# Fitting a nanobody to a tyrosine-rich surface

Let's begin with a tyrosine. It sits on a helix of our target, the putative host cell surface-exposed lipoprotein Ltp-like HTH region domain-containing protein, and our nanobody's framework, CDR2 and CDR3 all meet around it.

Here is the target: MQPGSTVSQRNAVRSAEQYLDYSAFSRQGLIEQLEYEGFSTADATFAVDTITVDWNAQAAKAAKAYLDYSAFSRSGLIEQLEYEGYTPAQAAYGAAAAGL

And here is the starting nanobody: QVQLVESGGGLVQAGGSLRLSCAASGFTFSDYTMAWFRRAPGKEREFVAAIDWPRGITFYTDSVKGRFTISRDHAKNTVSLQMNSLRPEDTAVYYCAAMRNGLFNPGLAHYWGQGTRVTVSA

That tyrosine is the target's Tyr69, numbering sequentially along each chain. All structures and binding effects here are computed and would need confirming by experiment. Each mutant is built on the best design so far, the template, and only an improvement is carried forward.

## CDR3 and its neighbours in CDR2

We start with R55E+F104L+P106K. In CDR2, Arg55 hydrogen-bonds to target Gln80. In CDR3, Phe104 rests against target Ala65, Tyr66 and Tyr69, while Pro106 grazes target Tyr22. This mutant should bind far less avidly than the template, the prediction says. No reliable complex emerges, so contacts cannot tell us why.

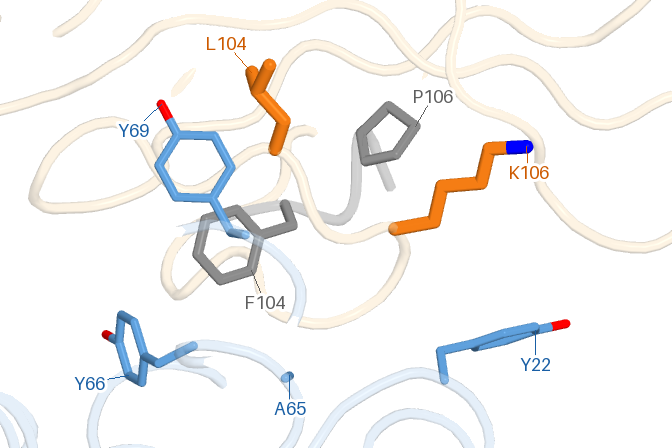
F104L+P106K beside target Tyr22, Ala65, Tyr66 and Tyr69, with old side chains gray, new ones orange and target residues blue. Only one of the repeated predictions is pictured each time, with dashes for its possible hydrogen bonds; the description keeps to bonds found in a majority of the models.

R55K+T58I+R100Q changes Arg55 again, along with Thr58, whose backbone bonds to target Ser70, and Arg100, which pairs with target Glu32. This sequence is predicted to bind more loosely. Lys55 finds target Glu79, but the Ser70 bond and Glu32 salt bridge disappear, probably outweighing that gain.

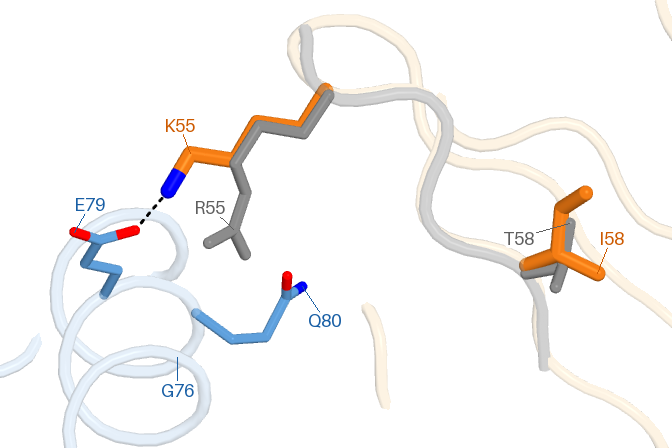
R55K+T58I near target Glu79 and Gln80.

In L103Q+P106E+H110R, the outgoing Leu103 brushes target Tyr66 and Gln80, Pro106 grazes Tyr22, and His110 holds target Tyr36 through packing and a backbone bond. The modelled binder becomes neither appreciably tighter nor weaker. Arg110 keeps both interactions, and Gln103 reaches target Ala62, perhaps offsetting losses elsewhere.

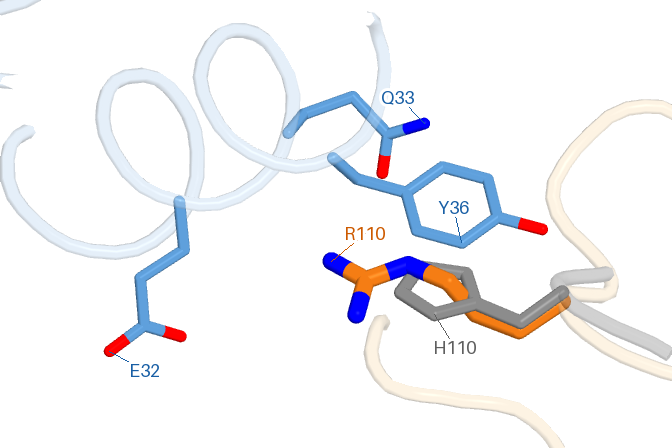
H110R beside target Glu32, Gln33 and Tyr36.

F104L+P106E+H110R repeats the mutations facing target Tyr22 and Tyr36, and removes the Phe104 ring from Ala65, Tyr66 and Tyr69. The predicted hold loosens. Leu104 retains only Tyr69. Comparison with the previous mutant points to the missing ring, although position 103 differs too.

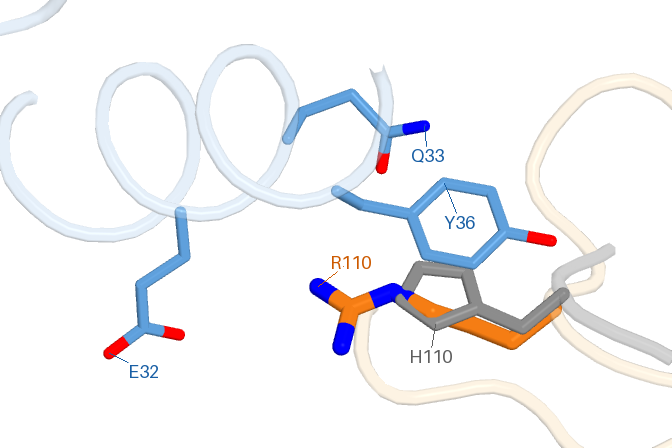
H110R in this mutant, with target Glu32, Gln33 and Tyr36.

I57M+R100K+F104I alters Ile57, which leans on target Phe72, plus the Glu32 salt bridge and that same ring. The target is predicted to be engaged worse than by the template. Met57 keeps its partner, but Lys100 scarcely reaches Glu32 and Ile104 only skims Tyr69. Keeping charge or hydrophobicity apparently cannot replace reach and shape.

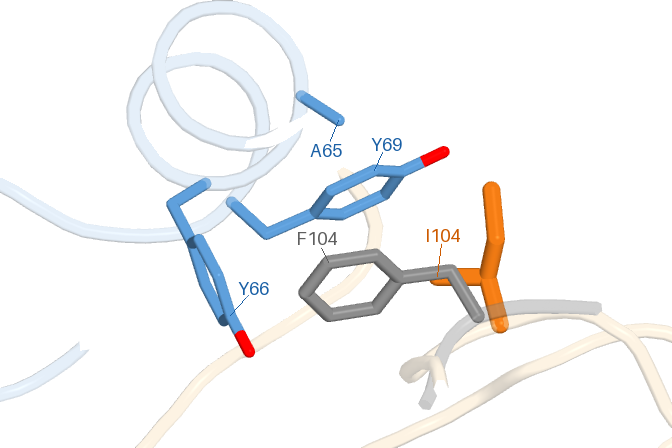
F104I against target Ala65, Tyr66 and Tyr69.

Now take R100W+G102Y+L103D. Arg100 supplies the salt bridge, Gly102 lies lightly against target Ser23 and Glu84, and Leu103 brushes Tyr66 and Gln80. In the model, this variant seems to bind less strongly. Tyr102 gains packing and Asp103 bonds to Ser23, but losing the bridge, and binder Asn101's bond to target Gly29, may cost more.

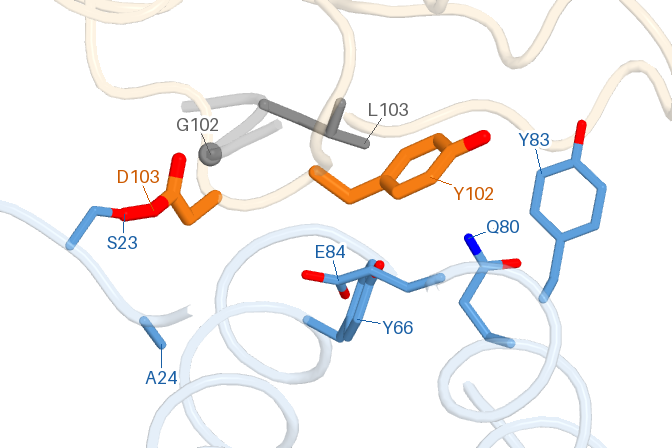
G102Y+L103D near target Ser23, Tyr66, Tyr83 and Glu84, with the old binder laid onto the new pose.

## Around the target's Tyr83 and Tyr22

P54W+R55N+F59T is confined to CDR2. Pro54 contacts target Tyr83, Arg55 bonds to Gln80, and Phe59 nestles among target Tyr66, Tyr69, Ser70 and Phe72. We expect this binder to bind far less avidly. It has no dependable placement; stripping a ring from that aromatic cluster is one plausible cause.

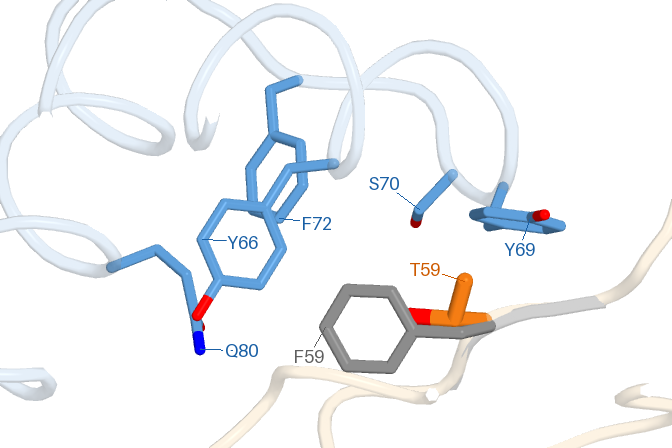
F59T laid onto the earlier pose, among target Tyr66, Tyr69, Ser70 and Phe72.

N101S+G102S+G107W replaces Asn101, which contacts target Phe25 and Gly29, the lightly touching Gly102, and Gly107, whose backbone bonds to Tyr22. The sequence is computed to bind much more loosely. Trp107 gains packing around target Tyr19, but Ser101 abandons the asparagine's partners and Phe104 loses Ala65 and Tyr66, suggesting a displaced loop.

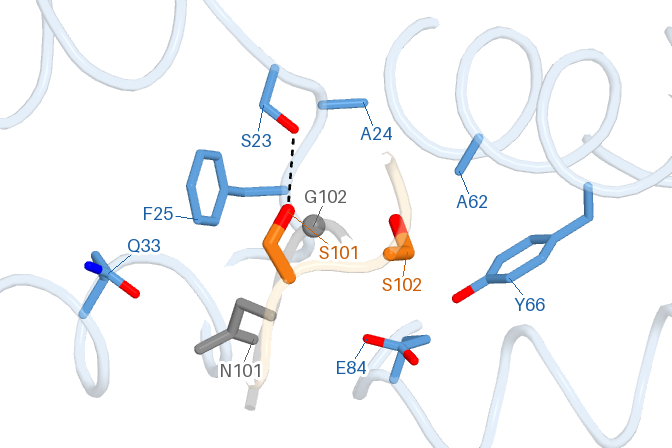
N101S+G102S near target Phe25, Tyr66 and Glu84.

P54N+T58L+L103M revisits Pro54 on target Tyr83, Thr58 at Ser70, and Leu103 at the edge of Tyr66. With these mutations, the nanobody becomes a tighter predicted binder, and our new template. Met103 settles against target Ala24, Ala62, Ala65 and Tyr66, Leu58 keeps the backbone bond, and Asn54 only grazes Tyr83. Flexible, nonpolar methionine may fill that patch better, though nothing isolates its contribution.

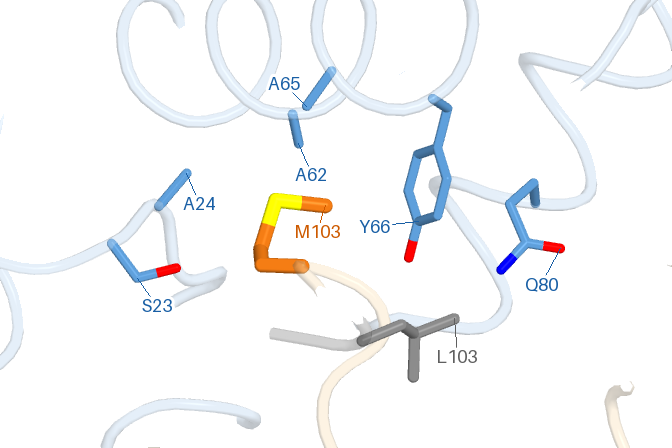
L103M among target Ala24, Ala62, Ala65 and Tyr66.

Next is W53R+G107L+H110R. Trp53 has no lasting partner, while Gly107 and His110 make backbone bonds to target Tyr22 and Tyr36. The computed hold tightens, and all three mutations join the template. Arg53 lies against Tyr83 and hydrogen-bonds to it, Leu107 trades the backbone bond for packing, and Arg110 preserves the Tyr36 contacts. Added positive charge may also suit this acidic target.

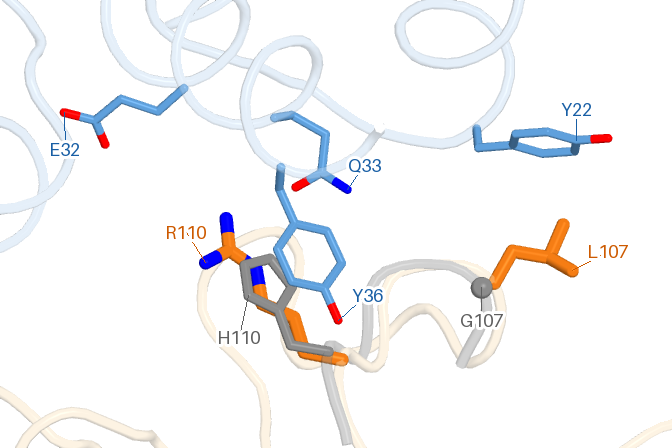
G107L+H110R beside target Tyr22, Glu32, Gln33 and Tyr36.

## The target's Glu79 and the aromatic cluster

Consider R55G+G102S. In this template, Arg55 forms a salt bridge with target Glu79, and Gly102 just reaches Ser23. The modelled target is engaged far worse. Gly55 makes no lasting contact, and Arg53 loses its bond to Tyr83. The missing bridge seems a likely cause, but serine could also constrain CDR3.

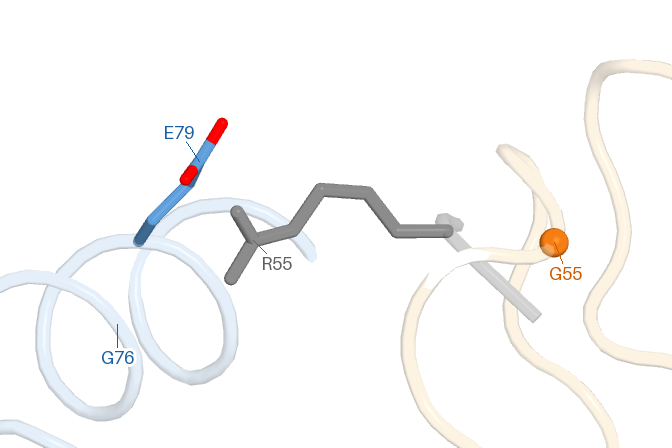
R55G near target Gly76 and Glu79.

N54T+F104W+L107F changes Asn54, now bonded to target Gln80, Phe104 in the tyrosine cluster, and Leu107 on Tyr22. By prediction, this variant binds far less strongly. Thr54 loses the Gln80 bond, yet Trp104 keeps the same partners and Phe107 adds target Tyr19. The contacts don't readily explain so large a drop.

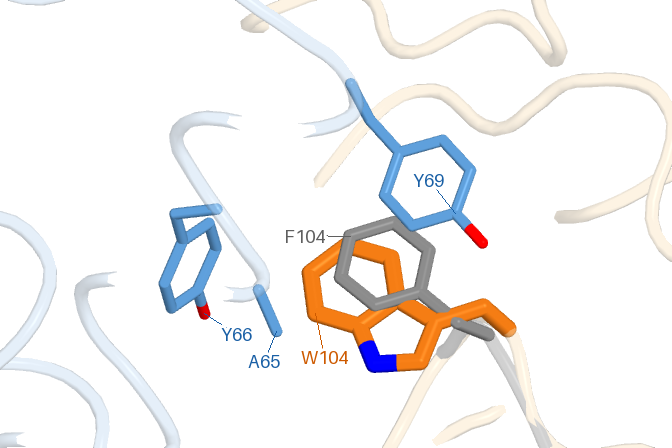
F104W against target Ala65, Tyr66 and Tyr69.

I57P+L58G+F59M rewrites the binder strand running past target Phe72, Ser70, Tyr69 and Tyr66. This binder is expected to bind much less avidly. Gly58 and Met59 retain the old partners, but Pro57 leaves Phe72, and binder Asp52 and Asn54 lose their bonds to Gln80. Rigid proline beside flexible glycine may unsettle CDR2.

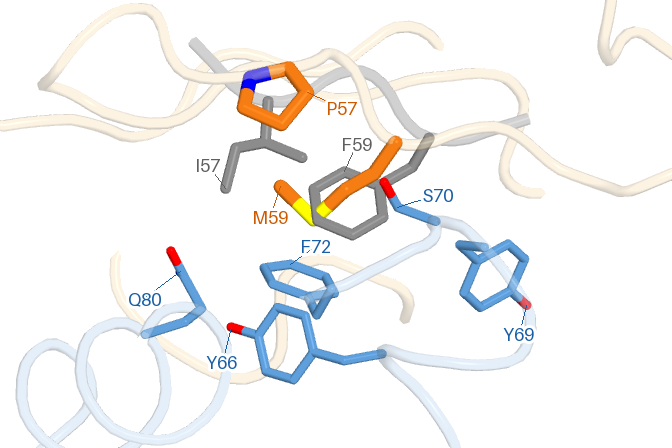
I57P+F59M near target Tyr66, Tyr69, Ser70 and Phe72.

With R53E+F59Y+L108F, we change Arg53 on target Tyr83, Phe59 in the cluster, and Leu108 against target Tyr19 and Phe25. The sequence is predicted to bind far more loosely, and no convincing complex forms. Glutamate might be repelled by nearby target acids, or Phe108 might crowd its neighbours.

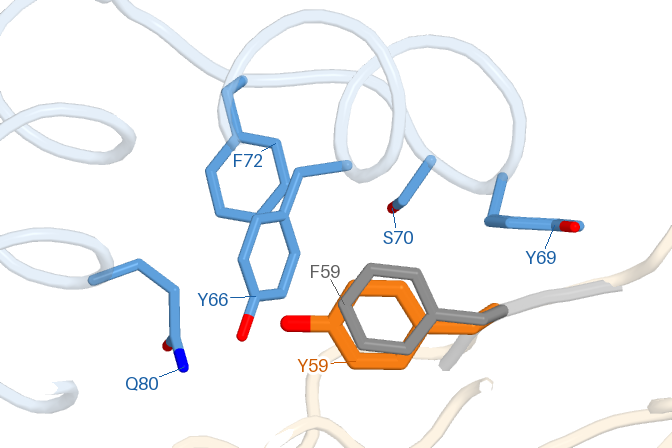
F59Y among target Tyr66, Tyr69, Ser70, Phe72 and Gln80.

N101L+F104I+L108Y replaces Asn101 and Leu108, both touching target Phe25, and the Phe104 ring beside Tyr69. The nanobody becomes a much weaker predicted binder. Its position is uncertain, but the result fits the earlier losses with an aliphatic residue at 104.

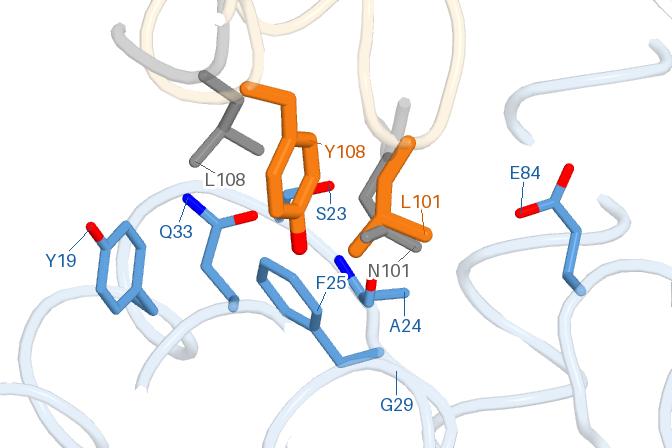
N101L+L108Y laid onto the earlier pose, near target Tyr19, Phe25 and Gln33.

I57T+F59Y concerns Ile57 on target Phe72 and Phe59 in the adjoining cluster. The predicted hold tightens, and the template takes both mutations. Thr57 and Tyr59 keep the same packing partners, so contacts leave the gain unexplained; hydroxyl groups may suit a partly exposed edge. This also suggests that F59Y was not the main problem in R53E+F59Y+L108F.

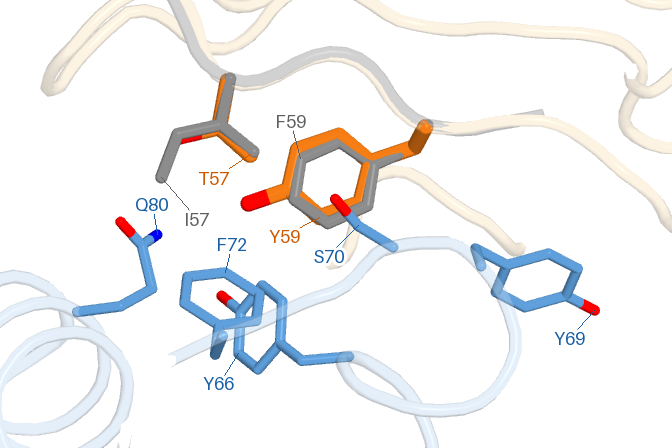
I57T+F59Y beside target Tyr66, Tyr69, Ser70 and Phe72.

Y59W+N101D+F104G changes Tyr59 and Phe104, both against target Tyr66 and Tyr69, and Asn101, which touches Phe25 and now bonds to target Gln33. The target is computed to be engaged far worse, with no trustworthy arrangement. Enlarging one ring while deleting the other plausibly spoils the fit.

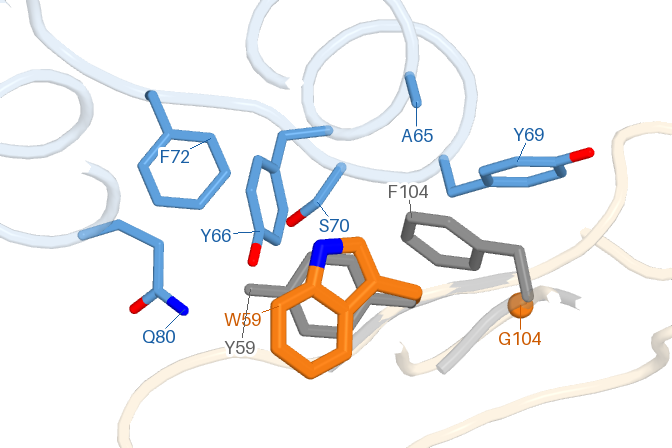
Y59W+F104G laid onto the earlier pose, near target Ala65, Tyr66, Tyr69 and Phe72.

## The whole interface

Our best design carries W53R+P54N+I57T+T58L+F59Y+L103M+G107L+H110R. It is predicted to bind far better than the starting nanobody, through a confidently modelled interface.

Here is its sequence: QVQLVESGGGLVQAGGSLRLSCAASGFTFSDYTMAWFRRAPGKEREFVAAIDRNRGTLYYTDSVKGRFTISRDHAKNTVSLQMNSLRPEDTAVYYCAAMRNGMFNPLLARYWGQGTRVTVSA

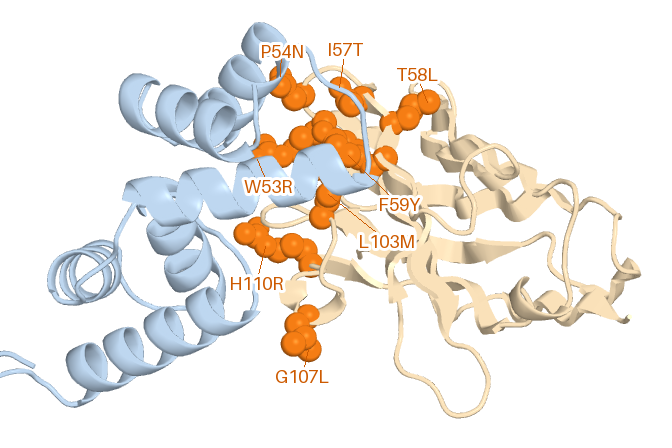
The final complex, with the target pale blue, the binder pale orange and side chains that differ from the start as orange spheres.

So what does this target want? The predictions favor aromatic packing around its Tyr66 and Tyr69, supplied by binder Tyr59 and Phe104, with Phe47 and flexible Met103 alongside. The backbones of binder residues 58 and 60 bond to target Ser70 and Tyr69, while Thr57 meets Phe72.

Facing target Glu79, Gln80 and Tyr83, they favor hydrogen-bond donors and positive charge: binder Arg53, Asn54 and Arg55. In CDR3, they favor Asn101 at target Phe25 and Gln33, leucines at 107 and 108 against target Tyr22, Tyr19 and Phe25, and a residue such as Arg110 along target Tyr36.

Because the mutations come in groups, the warnings are inferences. The predictions discourage replacing binder Phe104, Asn101 or Gly102, removing the positive charge at 53 or 55, putting proline and glycine at 57 and 58, and enlarging Leu108 to an aromatic ring.